# Substitutions in an antibody Fv against UPF0235 protein GXZ75_10815

The target is the bacterial UPF0235 protein GXZ75_10815.

Target sequence: MSVINISEKDGKVTFKVKVQPRASKNELAGILGDEVKIRITAPPVDGEANKGVIRFFADLFQVPKAAVTIVSGLSSRSKTVEISGVNTSEVLKVLKK

Starting Fv, with heavy (HC) and light (LC) chains each numbered sequentially: VH: QITLKESGPTLVKPTQTLTLTCSFSGFSLDTEGVGVGWIRQPPGKALEWLALINHFNIKWHTTSLKTRLTISKDTSKNQVVLTMTNMDPVDTATYYCARVLADDDTGYRYMSIWGQGTTVTVSS VL: ELVLTQPPSVSAAPGQKVTISCSGSSSIIGRNRLSWYQQLPGTAPKLLIYDNNKRQSGIPDRFSGSKSGTSATLGITGLQTGDEADYYCGTYRWILDPGVFGGGTELTVL

All structures and outcomes here are computed predictions, untested by experiment.

## The HC loops around target R55 and D59

The HC N54T variant, set against the starting design, is predicted to be a stronger binder. In CDR-H2, asparagine only grazes target D59, whereas threonine hydrogen-bonds to it and packs against it. The branched side chain probably holds its hydroxyl well placed for the carboxylate. HC W60 also gains packing on target V94 and K97. This variant becomes the parent, the design on which further substitutions are made.

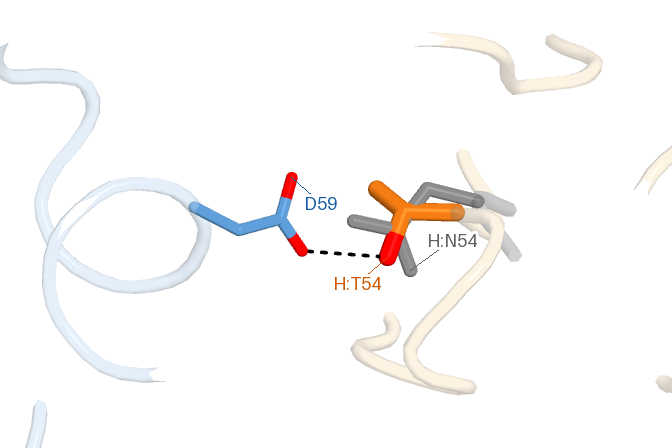
HC N54T beside target D59, with the old side chain gray, the new one orange and the target's residues blue. The close-ups each come from a single predicted structure, whose polar contacts are dashed; the discussion ignores those that don't recur across predictions.

The model suggests that HC E32D, in CDR-H1, leaves affinity about where it was. Both acids lie against target R55 and form salt bridges with target R55 and K65, so the shorter side chain apparently reaches far enough. The parent keeps E32.

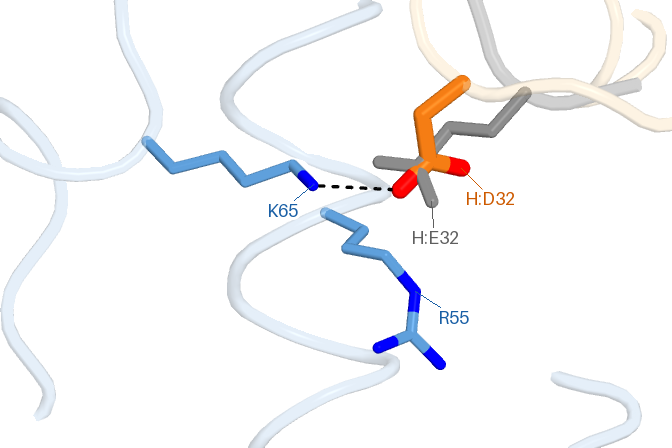
HC E32D with target R55 and K65.

Together, HC Y108T and R109Y in CDR-H3 render the modelled binder far less sticky, and both are discarded. In the parent, HC Y108 brushes target Q62 and HC R109 forms a salt bridge with target D59. The variant cannot be placed reliably on the target. Losing the charge pair is a plausible cause, but neither substitution is tested alone.

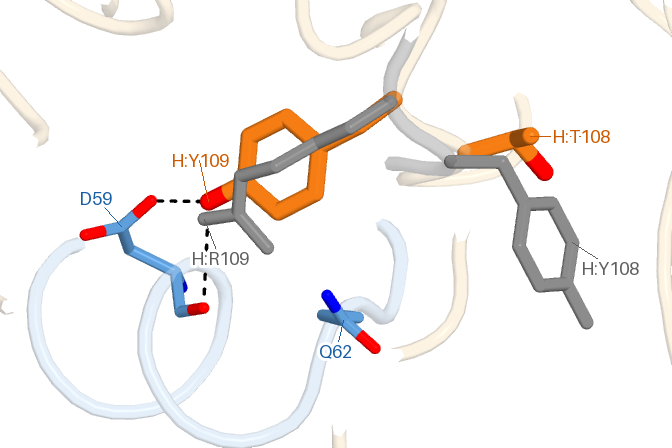
HC Y108T and R109Y with target D59 and Q62.

## CDR-H2 near target F56, L60 and V94

Were the parent to take on HC I58L, the expected result would be a loss of binding. Isoleucine rests on target F56, D59 and L60. Leucine keeps F56 and L60 but loses D59, and HC W60 comes away from target V94 and K97. Since these isomers are similarly hydrophobic, shape seems to matter, and I58 stays.

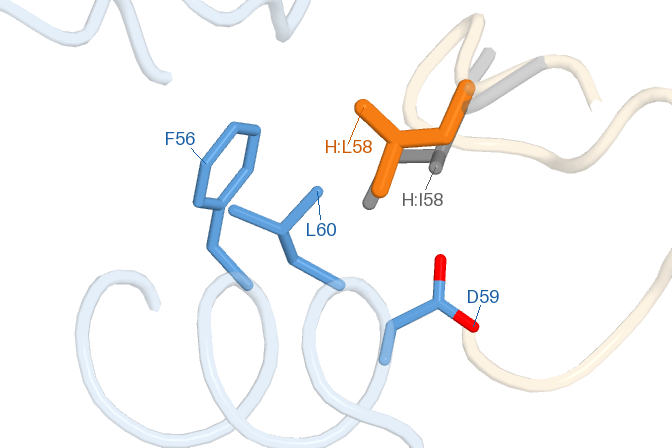
HC I58L with target F56, D59 and L60.

The HC W60R variant is predicted to bind far more weakly than the parent and is dropped. Tryptophan lies against target V94 and K97, while arginine yields no dependable complex. Replacing a broad aromatic face with a positive charge probably suits neither the valine nor the lysine.

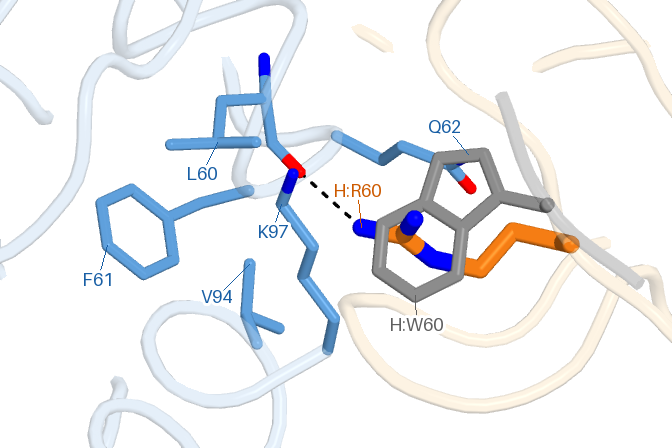
HC W60R with target L60, F61, Q62, V94 and K97.

## CDR-H3 and CDR-L3 around target Q62

The model suggests that HC G107Y leaves affinity essentially unchanged. Glycine skims target Q62, V63 and P64, whereas tyrosine settles on target A58 and D59. HC W60 also gains contact with target Q62, and LC W94 with target P64. The extra packing brings no evident benefit, so G107 remains.

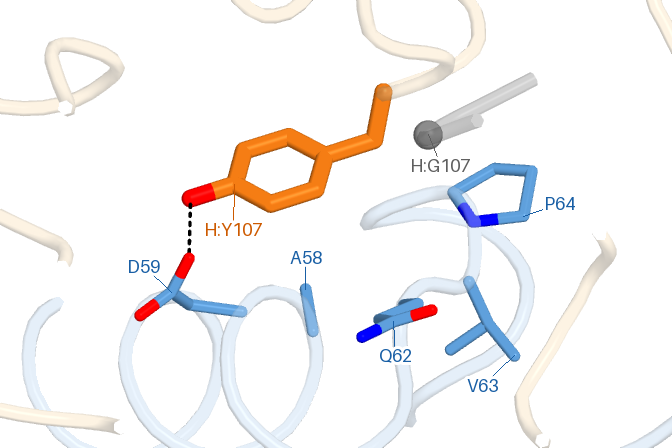
HC G107Y with target A58, D59, Q62, V63 and P64.

In the prediction, LC W94N makes the binder neither more nor less sticky. Tryptophan covers target Q62, V63, V86 and E90, while asparagine hardly reaches Q62. LC I95 picks up packing on target Q62, which may compensate. The large ring appears dispensable, though the parent is unchanged.

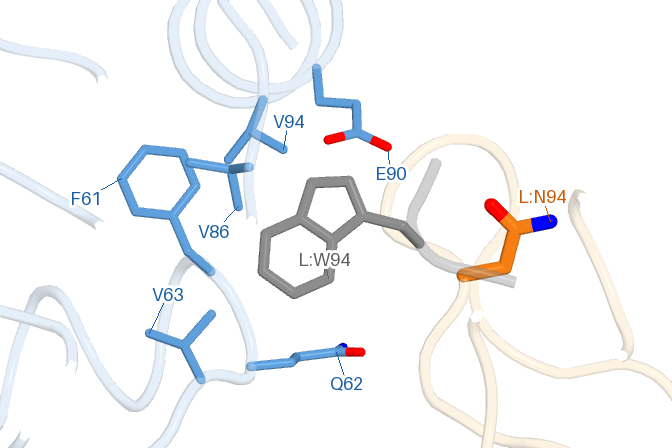
LC W94N with target F61, Q62, V63, V86, E90 and V94.

## Along the target helix from R55 to L60

Taking on both HC F56R and LC Y92K would bring a large predicted loss of binding, so neither is kept. HC F56 nestles against target N26, R55, F56 and D59, and LC Y92 lightly touches target Q62. The variant has no trustworthy bound position. An arginine near target R55 could be repelled, but its effect cannot be separated from that of the new lysine.

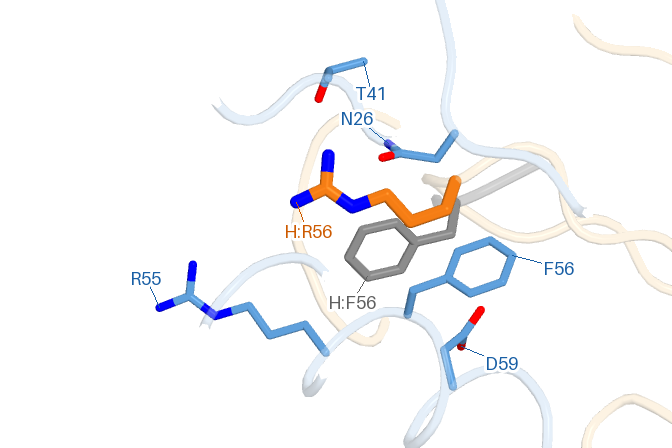
HC F56R, with the variant laid onto the earlier design's pose, among target N26, T41, R55, F56 and D59.

Set against the parent, HC I58Y is computed to be a far weaker binder and is rejected. Where isoleucine fits against target F56, D59 and L60, tyrosine gives no reliable arrangement to inspect. Together with the leucine result, this suggests a site that is particular about shape and may lack room for a ring.

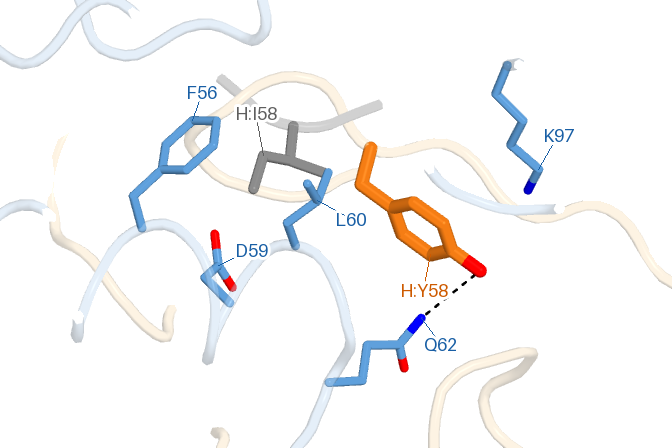
HC I58Y with target F56, D59, L60, Q62 and K97.

The model suggests that HC W60Y leaves affinity lower than before. Tyrosine hydrogen-bonds to the backbone of target L60 but gives up the packing on target V94 and K97, and HC K59 loses its backbone hydrogen bond to target K97. The new bond apparently cannot repay those losses, so W60 stays.

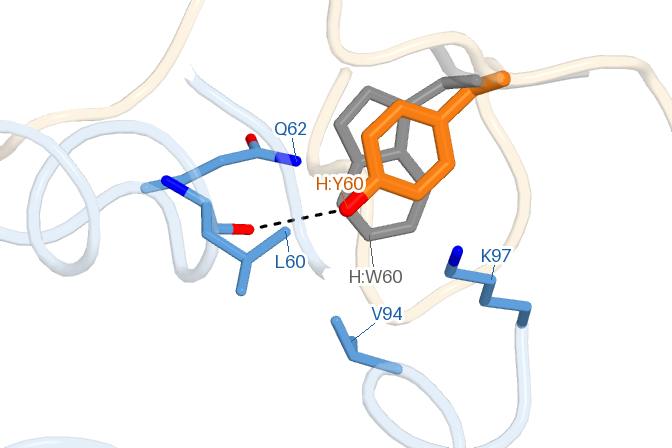
HC W60Y with target L60, Q62, V94 and K97.

## The target loops at Q62, V86 and K25

LC W94F renders the modelled binder stickier and gives the new parent. Tryptophan's contacts with target Q62, V63, V86 and E90 disappear, and phenylalanine makes no consistent contact in this variant. The contacts therefore do not explain the gain.

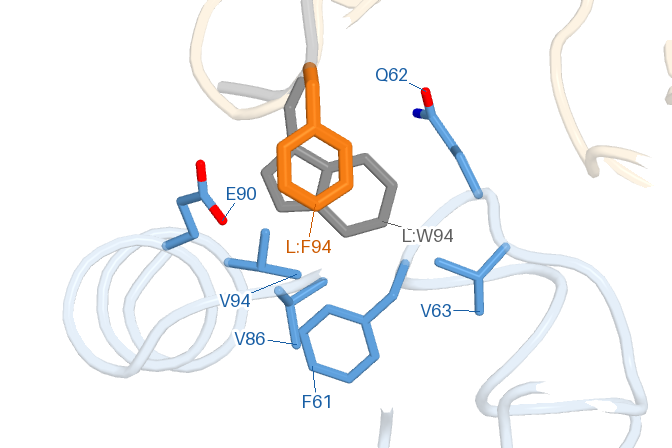
LC W94F with target F61, Q62, V63, V86, E90 and V94.

Were this parent to take on HC N57D, in CDR-H2, binding would be expected to stay about the same. Asparagine only brushes target K25, and aspartate finds no lasting partner despite that nearby positive charge. The parent retains N57.

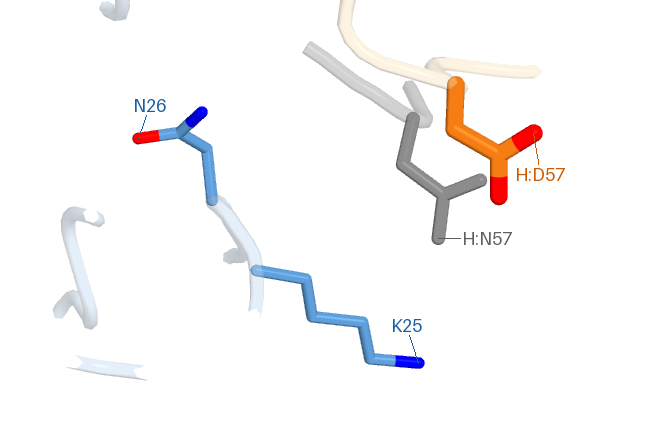
HC N57D with target K25 and N26.

The HC G107M variant is predicted to be a weaker binder than the parent and is set aside. Methionine presses on target Q62 and V63, which glycine merely skims, but HC T54 loses its packing on target D59. Bulk alone is an unlikely explanation, since tyrosine is tolerated here in the earlier parent. Where the side chain settles may matter more.

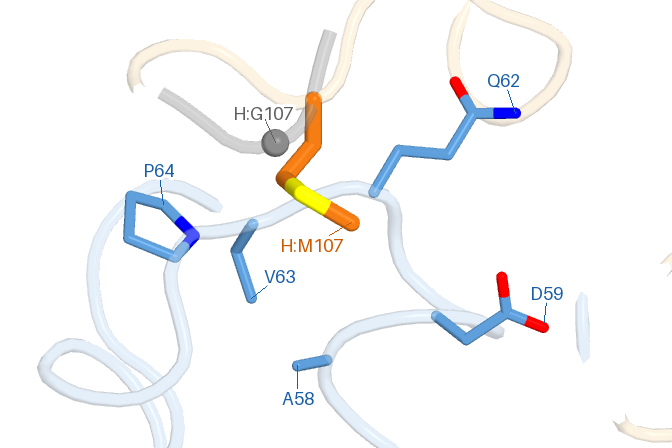
HC G107M with target A58, D59, Q62, V63 and P64.

## CDR-H2 across target N26, D59 and K97

The model suggests that HC H55F and F56M together raise affinity. HC H55 has no stable contact, whereas F55 leans on target D59. HC M56 preserves the former ring's contacts with target N26, R55, F56 and D59, plausibly because methionine is nonpolar and flexible. HC E32 gains packing on target K65 but loses its salt bridge to target R55. Neither substitution can be credited alone, and both enter the parent.

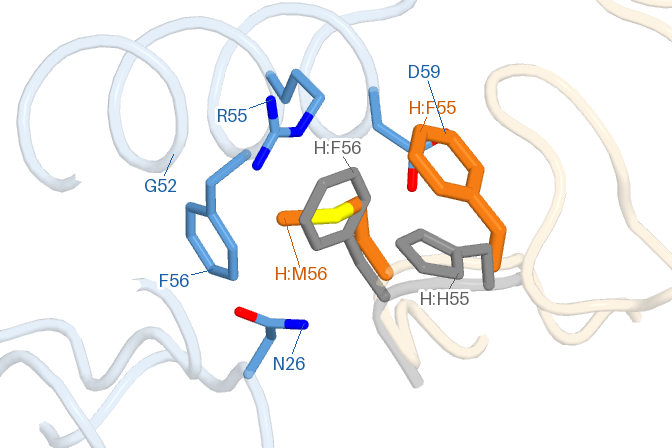
HC H55F and F56M with target N26, G52, R55, F56 and D59.

In the prediction, HC F55N with W60Q makes the binder far less sticky, and the pair is dropped. HC N55 barely reaches target D59, where phenylalanine packs. HC Q60 trades the packing on target V94 and K97 for a glancing touch on target Q62, and HC K59 loses its backbone hydrogen bond to target K97. Both smaller amides probably cover too little surface, though their shares of the loss are unknown.

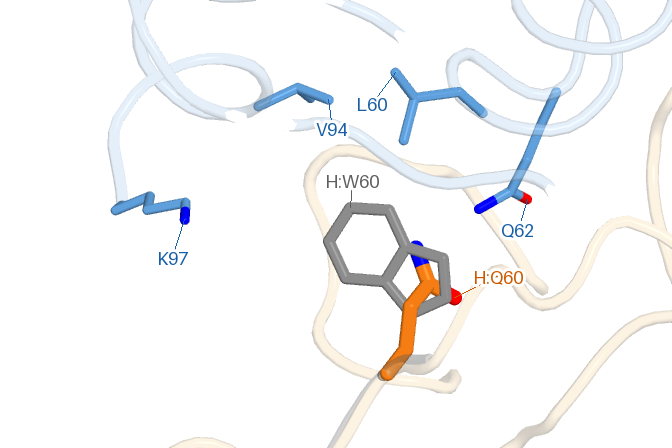
HC W60Q with target L60, Q62, V94 and K97.

Were the parent to take on HC W60D, the computed result would be a loss of binding. Aspartate forms a salt bridge with target K97, and HC N57 gains a hydrogen bond to the backbone of target N26. However, tryptophan's packing goes, as does the backbone bond from HC K59 to target K97. Complementary charge seems an inadequate replacement for the indole, and W60 remains.

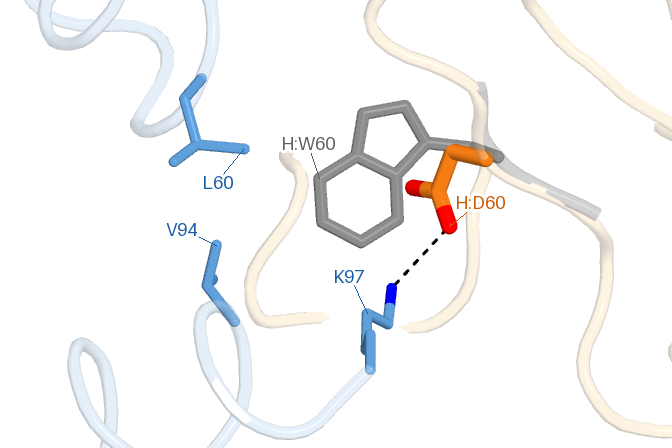
HC W60D with target L60, V94 and K97.

The HC N57D variant, now set against the parent carrying HC F55 and M56, is again predicted to be an equivalent binder. Asparagine grazes target K25 and N26, while aspartate packs against N26 and hydrogen-bonds to its side chain and backbone. The cost of stripping water from a carboxylate may offset these bonds. N57 is kept.

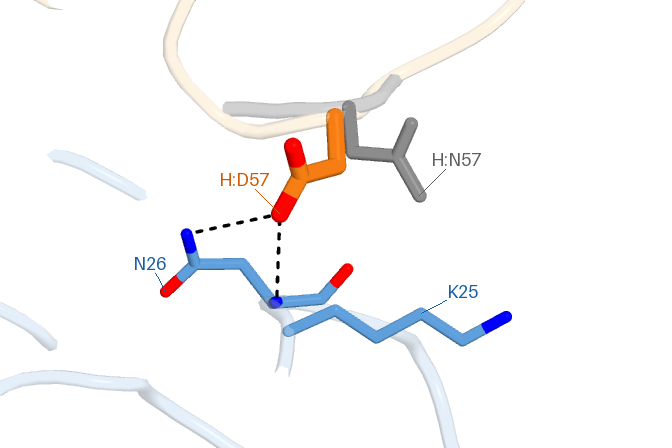
HC N57D with target K25 and N26.

## The whole interface

The best design carries HC N54T, H55F and F56M with LC W94F. It is predicted to bind far better than the starting Fv, and its interface is modelled with confidence.

Final Fv: VH: QITLKESGPTLVKPTQTLTLTCSFSGFSLDTEGVGVGWIRQPPGKALEWLALITFMNIKWHTTSLKTRLTISKDTSKNQVVLTMTNMDPVDTATYYCARVLADDDTGYRYMSIWGQGTTVTVSS VL: ELVLTQPPSVSAAPGQKVTISCSGSSSIIGRNRLSWYQQLPGTAPKLLIYDNNKRQSGIPDRFSGSKSGTSATLGITGLQTGDEADYYCGTYRFILDPGVFGGGTELTVL

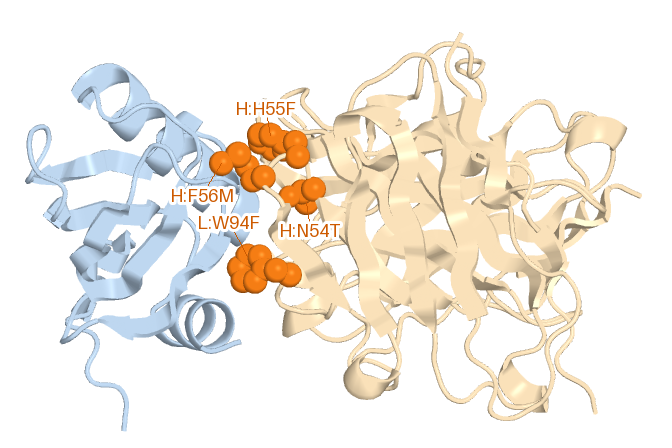
The final complex, with the target pale blue, the binder pale orange and side chains that differ from the start as orange spheres.

The predictions favor a binder that surrounds target D59, with threonine at HC 54 for hydrogen bonding and arginine at HC 109 for a salt bridge. Along the same helix they favor nonpolar packing from HC F55 and M56 as a pair, and from isoleucine at HC 58. Tryptophan is preferred at HC 60, covering target V94 and K97 beside the backbone bond from HC K59. Either acid serves at HC 32, facing target R55 and K65. Phenylalanine is favored at LC 94, and in the final complex it does lie against target F61, Q62, V86, E90 and V94, while LC R31 forms a salt bridge with target E90.

The predictions argue against leucine or tyrosine at HC 58, polar or charged replacements at HC 60, and methionine at HC 107. They also disfavor HC Y108T with R109Y, and HC F56R with LC Y92K. Added contacts at HC 57 or 107 bring no predicted gain, so preserving the fit of CDR-H2 appears to matter more than reaching for new partners there.